A glutamate on a helix stands at the edge of a largely hydrophobic patch on the target, a PqqD family protein from Betaproteobacteria. The binder was a 115-residue nanobody, and both chains are numbered sequentially here, with no antibody numbering scheme. All structures and binding effects described were computed, and none was measured.

Target sequence: MKSAKLKLRPHVRLETDAEGKGGMMLDTQSGTICACNESAWASLKALKRGADADALAKGLTTIFEVDPDTARKDVLALVGELQLMDLLEQK

Starting nanobody: EVQLVESGGGLVQAGESLRLSCAASGSISFIVEIGWYRQPPGKQREGVAAIRQVIDPMYAESVKGRFAISKANAKNTVYLQMNSLRPEDTAVYYCKVRAPKGDYWGQGTQVTVSS

Co-folded model of the target and the binder:
């Protein structure tokens, strides 16, 4: 089964912290501001441009010392959270 | 499942200091707010200190100037430095993390300040 292309909605803003390895996610429609952990941050930056779940997982294994199965689980959990928050573009 | 674990509580004399720590057992992707709450004997739980994004830490008036909340990002740990402790600071202290999908609470650590 092919993974669908996922992309953050345009109203989601990403603000990098001083260290460049993390940052804040701002939902400009709700006003919610969240601090993001390092792996979530890496995936959010890719989702700003658009990516499928496999691409996100591969990116995590490239950046961090994690095995592919762990990276895939982390990506699916992140996507689930973003869907609950209604922060992903439809289709 | 993520659990918050507090530590550093104990029995001290008035005027002394304690440092509380709160660590998560797992990863939390998105954090809106981190705070410390306390429940004095026979009273309702009350807010003590909080860190939100982009604004200075907030403190209850009764602890301003004596308590300081801080975060160690590298250790994913939140601290509460409690100086000049008073008997009225006696309480069970709880760590709380607010995430978009809900709140996480610790089980609490007892702080007892004797006169």
């Amino acid at each position: 089964m092919k993974s669908a292309k996922l992309k953050l909605r345009p109203h989601v803003r990403l603000e990098t912290d001083a260290e460049g390895k993390g940052g804040m996610m701002l939902d400009t429609q709700s006003g919610t501001i969240c601090a993001c952990n390092e792996s979530a941050w890496a995936s959010l930056k890719a989702l700003k441009r658009g990516a499928d779940a496999d691409a996100l997982a591969k990116g995590l294994t490239t950046i961090f010392e994690v095995d592919p199965d762990t990276a895939r689980k982390d990506v699916l959990a992140l996507v689930g959270e973003l869907q609950l928050m209604d922060l992903l573009e439809q289709k | 499942e993520v659990q918050l674990v507090e530590s550093g509580g104990g029995l001290v004399q008035a005027g002394e200091s304690l440092r509380l720590s709160c660590a998560a057992s797992g990863s939390i992707s998105f954090i809106v707010e981190i705070g410390w709450y306390r429940q004095p004997p026979g009273k309702q739980r009350e807010g003590v200190a909080a860190i939100r994004q982009v604004i200075d830490p907030m403190y209850a008036e009764s602890v301003k100037g004596r308590f300081a909340i801080s975060k160690a990002n590298a250790k994913n740990t939140v601290y509460l430095q409690m100086n000049s402790l008073r008997p009225e600071d006696t309480a069970v202290y709880y760590c709380k993390v607010r995430a978009p999908k809900g709140d996480y609470w610790g089980q609490g650590t007892q702080v007892t300040v004797s006169s």

That glutamate is the target's E81. At the start, the nanobody's CDR1 residue F30 lay against it and against target M25, C34, C36, L44, L78 and L82, between strands and helices. Nearby, S27 hydrogen-bonded to target N37, S29 to target N37 and E81, and I31 to target A35. In CDR2, Q53 rested on target M24, I33, C34 and A35, and V54 on target M24. In CDR3, P100 covered target C34 and M85. Each variant was made from the best design so far and compared with it.

The first variant, F30→L/V32→T, was predicted to bind worse. It could not be placed reliably on the target, so its new contacts are unknown. Leucine may fill the hydrophobic pocket less fully than phenylalanine, while threonine added a hydroxyl where valine had only grazed target T32, I33 and C34.

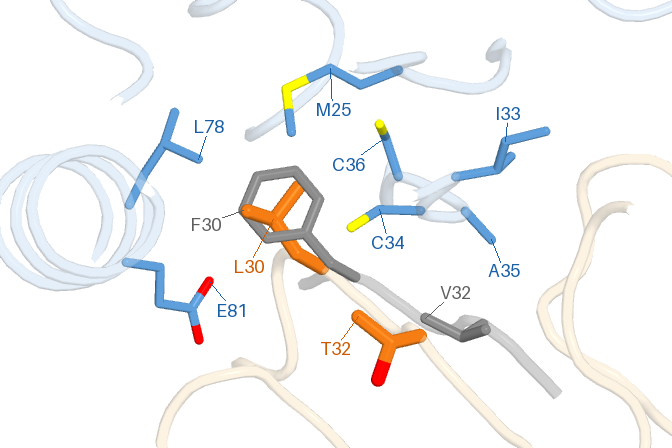
F30→L/V32→T, with old side chains in gray, new ones in orange and target residues, including M25, C34 and L78, in blue. These views use one predicted model apiece and draw its polar contacts as dashes; the text goes by what most predictions agree on, which may be fewer bonds.

I31→Y/Q53→F was also predicted to bind worse, and its position was uncertain. I31 had bonded to target A35 backbone to backbone, which tyrosine could in principle do too. Possibly one of the two new rings was too bulky to lie along the target's strand, where Q53 had fitted against I33 to A35.

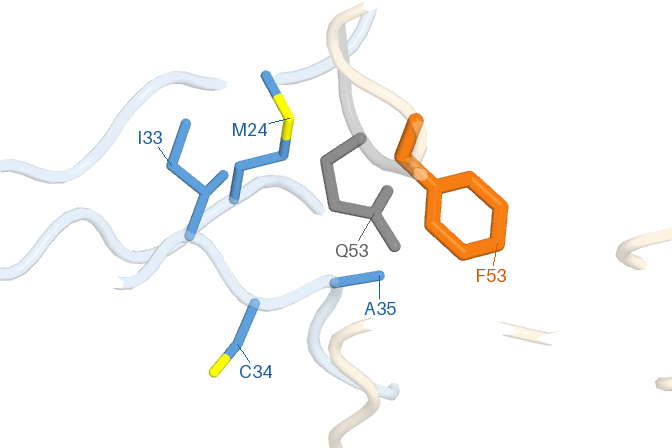
Q53→F laid onto the earlier design's pose, beside target M24, I33, C34 and A35.

With S29→T/F30→M, predicted binding was worse and no dependable pose emerged. Threonine keeps the kind of hydroxyl that serine had offered target E81, but branches close to the backbone. Methionine is hydrophobic but flexible, and may be a poor substitute for a rigid ring among the target's leucines.

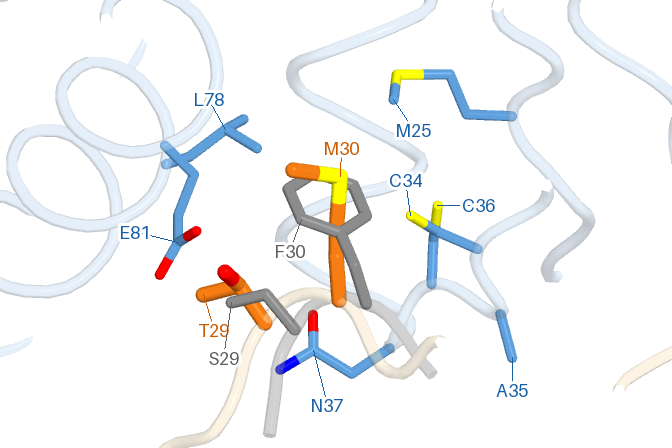
S29→T/F30→M near target C34, N37, L78 and E81.

S27→G/V32→L was predicted to bind worse, again without a clear placement. Glycine removed the hydroxyl of S27, which had been hydrogen-bonded to target N37, and may have loosened CDR1. Leucine carries its branch farther out than valine and might sit differently beside the target's strand.

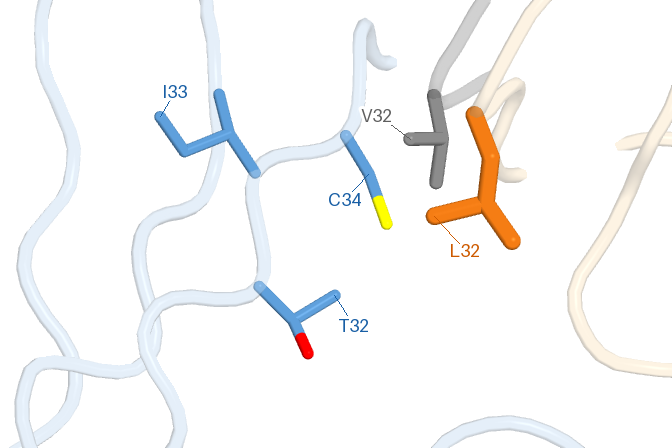
V32→L beside target T32, I33 and C34.

The prediction for S27→D/S29→T was worse binding, with the pose unresolved. Both serines had been hydrogen-bonded to target N37. Aspartate brought a negative charge toward a site that already holds the target's D74 and E81, so repulsion is plausible, although the threonine could equally have been responsible.

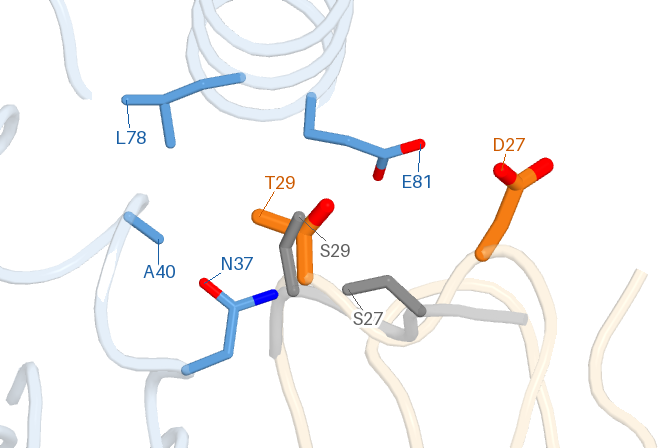
S27→D/S29→T near target N37, A40, L78 and E81.

F30→V/I31→Q was predicted to bind far worse. No trustworthy complex was obtained, but valine is much shorter than phenylalanine and probably could not reach across from target M25 to L78 and L82. Glutamine also made position 31 polar, right at the backbone link to target A35.

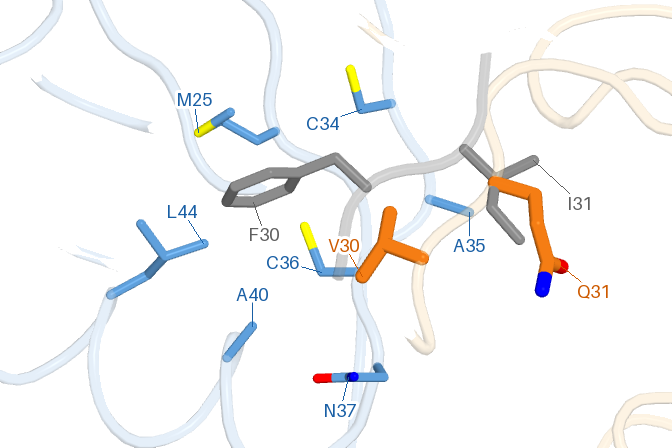
F30→V/I31→Q laid onto the earlier design's pose, near target M25, C34, A35 and L44.

For F30→K/V32→L, too, the model gave far worse binding and no settled orientation. Burying a charge is costly, and lysine in place of F30 would have faced mostly the target's methionine, cysteines and leucines. Target E81 at the rim apparently could not compensate, though the leucine at 32 may have shared the blame.

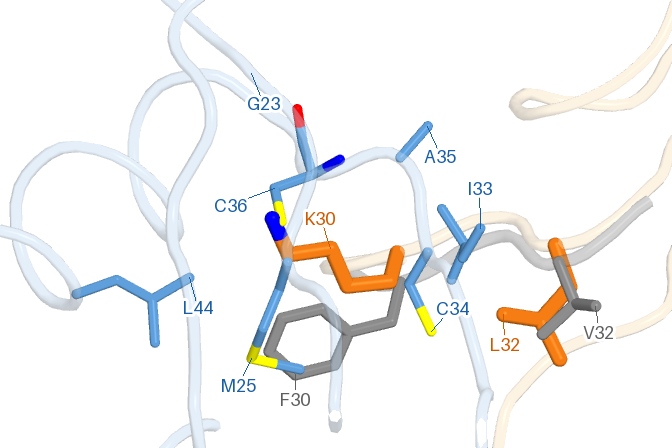
F30→K/V32→L laid onto the earlier design's pose, near target M25, I33, C34 and L44.

F30→L/P100→F was predicted to bind worse, and its contacts could not be assigned. The pair took a ring out of the pocket and put one in CDR3, where proline had lain on target C34 and M85. Proline also restrains the backbone, so replacing it may have altered the loop's shape.

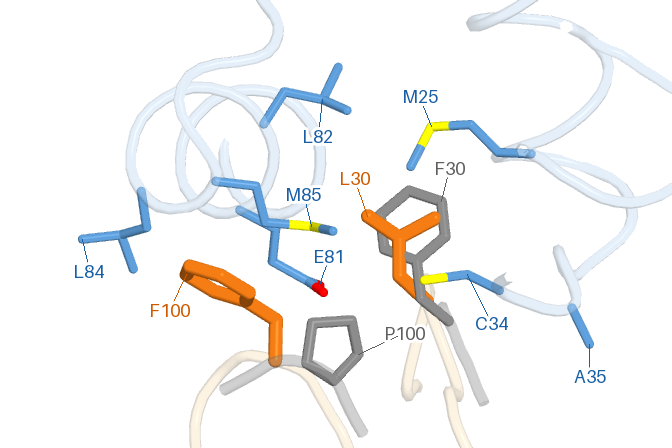
F30→L/P100→F near target M25, C34, L82 and M85.

Far worse binding was predicted for S29→L/I31→R, which found no convincing position on the target. Leucine has no hydroxyl to continue the bond from S29 to target E81. Arginine placed a long, charged side chain at the point of pairing with target A35, on a mostly nonpolar strand. Either could have unsettled CDR1.

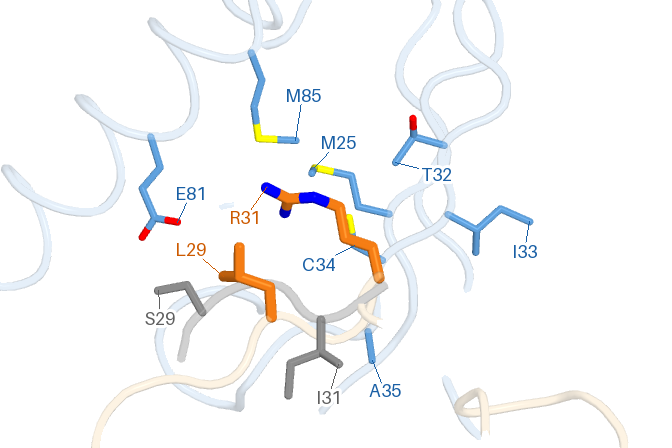
S29→L/I31→R laid onto the earlier design's pose, near target I33, C34, A35 and E81.

V32→L/P100→V was predicted to bind worse, with its placement left in doubt. Both positions stayed hydrophobic, and both original residues had been next to target C34, so shape may matter here more than polarity. Every variant carrying L32 had fared worse, but each had a second mutation as well.

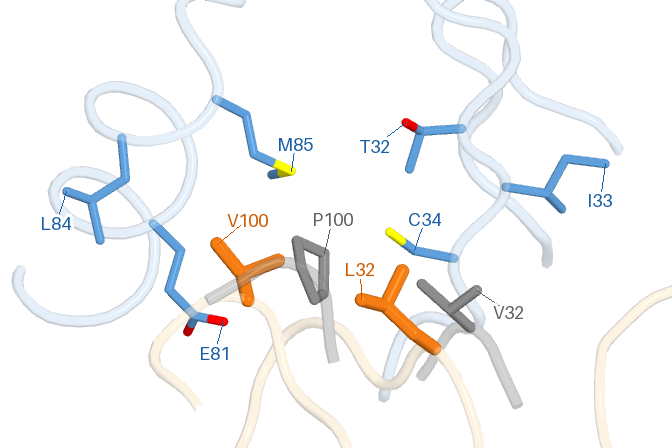
V32→L/P100→V near target T32, C34 and M85.

S29→R/Q53→M was predicted to bind about as well as the starting design, which remained the best design so far. R29 kept the backbone bond to target N37, stretched over target A40, A77, L78 and E81, and formed salt bridges with target D74 and E81. M53 stayed on target M24, I33 and A35 but lost C34. The added contacts brought no net gain, perhaps because exposed salt bridges must compete with water, or because the two mutations offset each other.

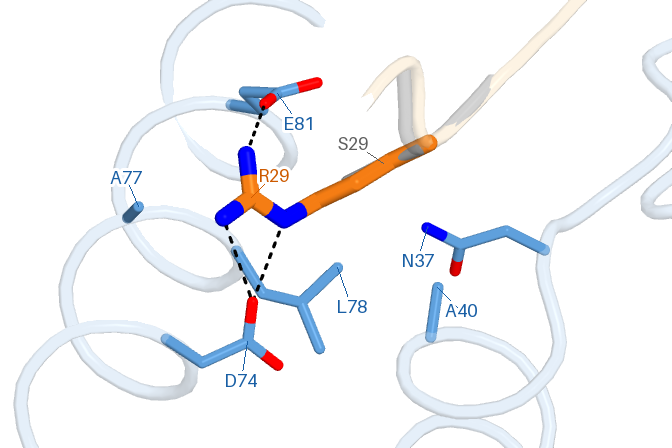
S29→R among target N37, A40, D74, A77, L78 and E81.

With I28→L/Q53→L, binding was predicted to be worse, and the complex was poorly defined. I28 had only brushed target N37, so its contacts explain little. Leucine at 53 gave up glutamine's polar amide and put a branched side chain against target M24 and I33, where it may have fitted less well.

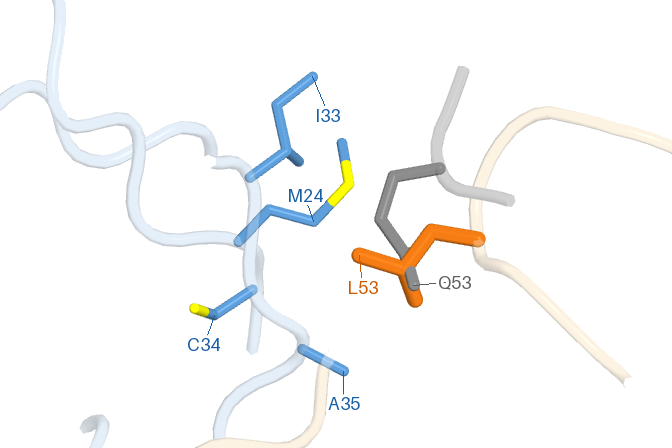
Q53→L beside target M24, I33, C34 and A35.

S29→Y/V54→Q was predicted to bind better and became the best design so far. Y29 retained the backbone bond to target N37, laid its ring across target A40, D74, A77, L78 and E81, and hydrogen-bonded to both the side chain and backbone of D74. A ring with a polar tip plausibly suits this mix of nonpolar and acidic surface. Q54 rested on target M24 as valine had, and its share of the gain is unknown. Elsewhere, the nanobody's K101 gained a salt bridge to target E81, while F30 lost touch with E81 and S27 lost its bond to target N37.

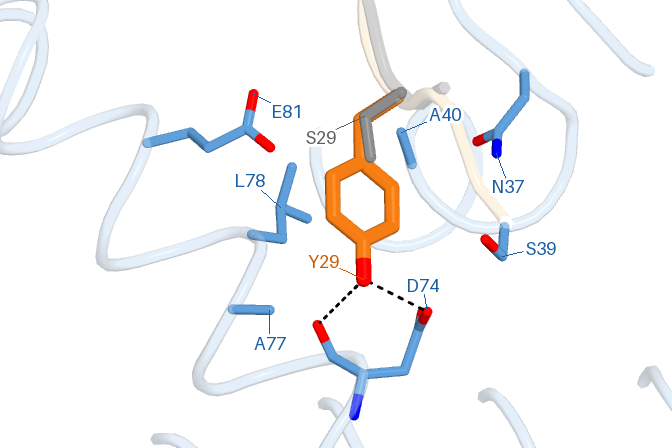
S29→Y among target N37, A40, D74, A77, L78 and E81.

On this new background, F30→H/K101→Q was predicted to bind far worse and yielded no reliable pose. F30 had been surrounded by hydrophobic target residues, now including M85, and histidine's smaller, polar ring was probably ill suited to them. Glutamine also removed the charge behind the salt bridge from K101 to target E81.

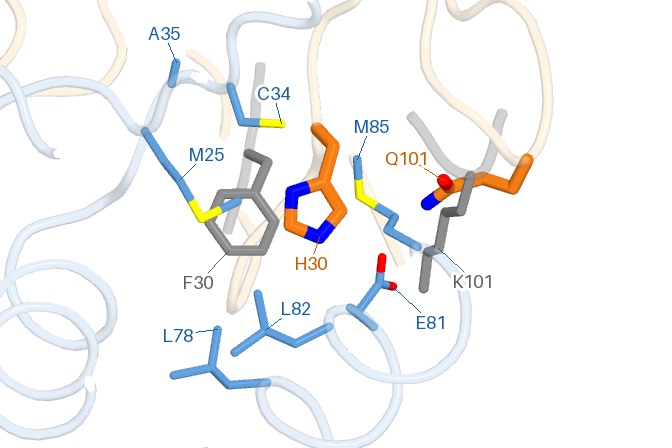
F30→H/K101→Q near target M25, C34, L78, E81 and M85.

S27→G/I28→M gave worse predicted binding. M28 kept the backbone hydrogen bond that I28 had made to target N37. S27 had only skimmed target N37 and D74, and G27 was just as marginal, beside target E81. These small differences do not explain the loss, though a more flexible CDR1 might.

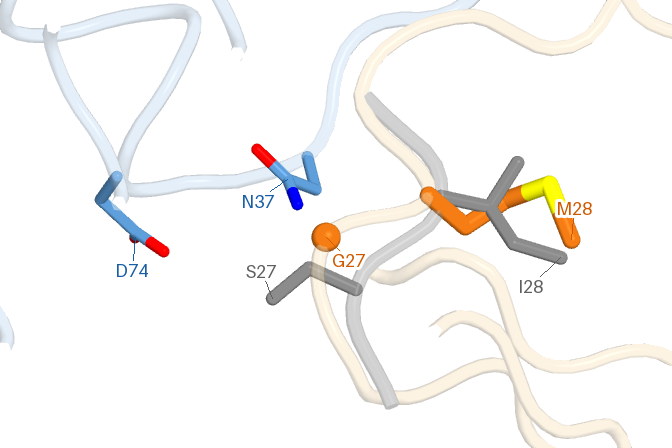
S27→G/I28→M near target N37 and D74.

Y29→H/V32→I was predicted to bind better, and both mutations were carried forward. H29 covered the same target residues as tyrosine and kept the backbone bond to N37. It gave up the bond to the backbone of target D74 but hydrogen-bonded to both D74 and E81, plausibly because its ring has two nitrogens. I32 settled against the target's T32, whereas valine had hardly met the strand. S27 regained its bond to target N37 and F30 its contact with target E81, while Q53 left target C34 and K101 lost its salt bridge. The gain cannot be divided between the two mutations.

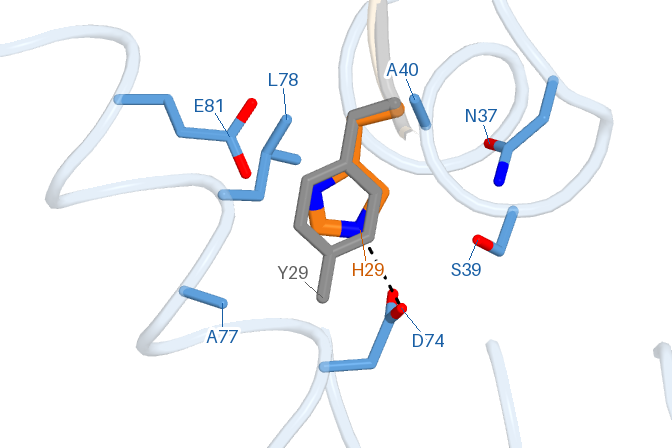
Y29→H among target N37, A40, D74, A77, L78 and E81.

Better binding was predicted for K101→N/G102→F, and this pair was kept as well. K101 had by then merely leaned on target E81, whereas the shorter, neutral N101 hydrogen-bonded to the backbone of E81 and lay against target L84. F102 made no lasting contact with the target, like the glycine before it, so any benefit was presumably indirect, perhaps through the shape of CDR3. F30 no longer touched target M85.

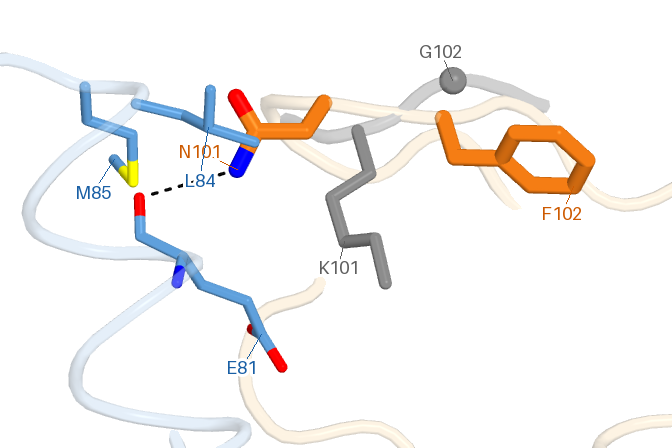
K101→N/G102→F near target E81, L84 and M85.

That variant was the best overall. It carried S29→H/V32→I/V54→Q/K101→N/G102→F relative to the start, had a confidently modelled interface, and was predicted to bind far better than the starting design.

Final nanobody: EVQLVESGGGLVQAGESLRLSCAASGSIHFIIEIGWYRQPPGKQREGVAAIRQQIDPMYAESVKGRFAISKANAKNTVYLQMNSLRPEDTAVYYCKVRAPNFDYWGQGTQVTVSS

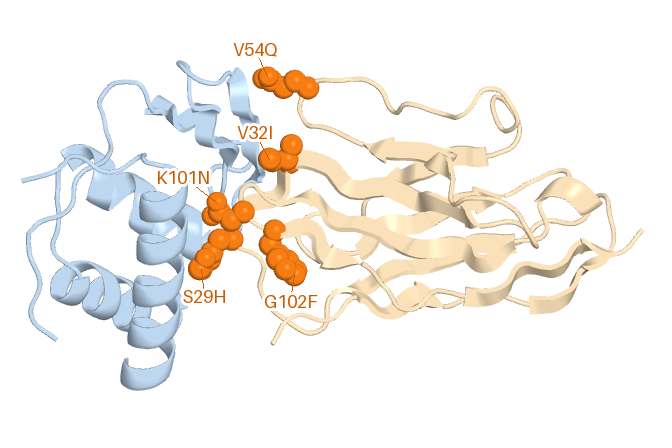
The whole final complex, with the target in pale blue, the nanobody in pale orange and side chains that differ from the start as orange spheres.

The predictions favor a binder whose interface is carried mainly by CDR1, although every mutation was tested in a pair and single-position preferences are therefore inferences. Position 30 appears to need phenylalanine in the pocket formed by target M25, C34, C36, L44, L78 and L82. Every variant that replaced it was predicted to bind worse, and far worse when it carried valine, lysine or histidine there. Position 29 favors a ring that can hydrogen-bond, such as histidine or tyrosine, lying over target A40, A77 and L78 and reaching the acidic D74 and E81. The variant with arginine there only broke even, and those with threonine or leucine lost ground.

Around this core, the predictions favor keeping S27, I28 and I31, which together with the backbone of residue 29 hold the loop to target N37 and A35. Isoleucine suits position 32, against the target's T32. Glutamines at 53 and 54 fit beside target M24, proline at 100 covers target C34 and M85, and asparagine at 101, accompanied by F102, meets the backbone of target E81. Beyond any change to F30, the substitutions to avoid on this evidence are glycine or aspartate at 27, large or polar residues at 31, leucine or threonine at 32, leucine or phenylalanine at 53, and loss of the proline at 100.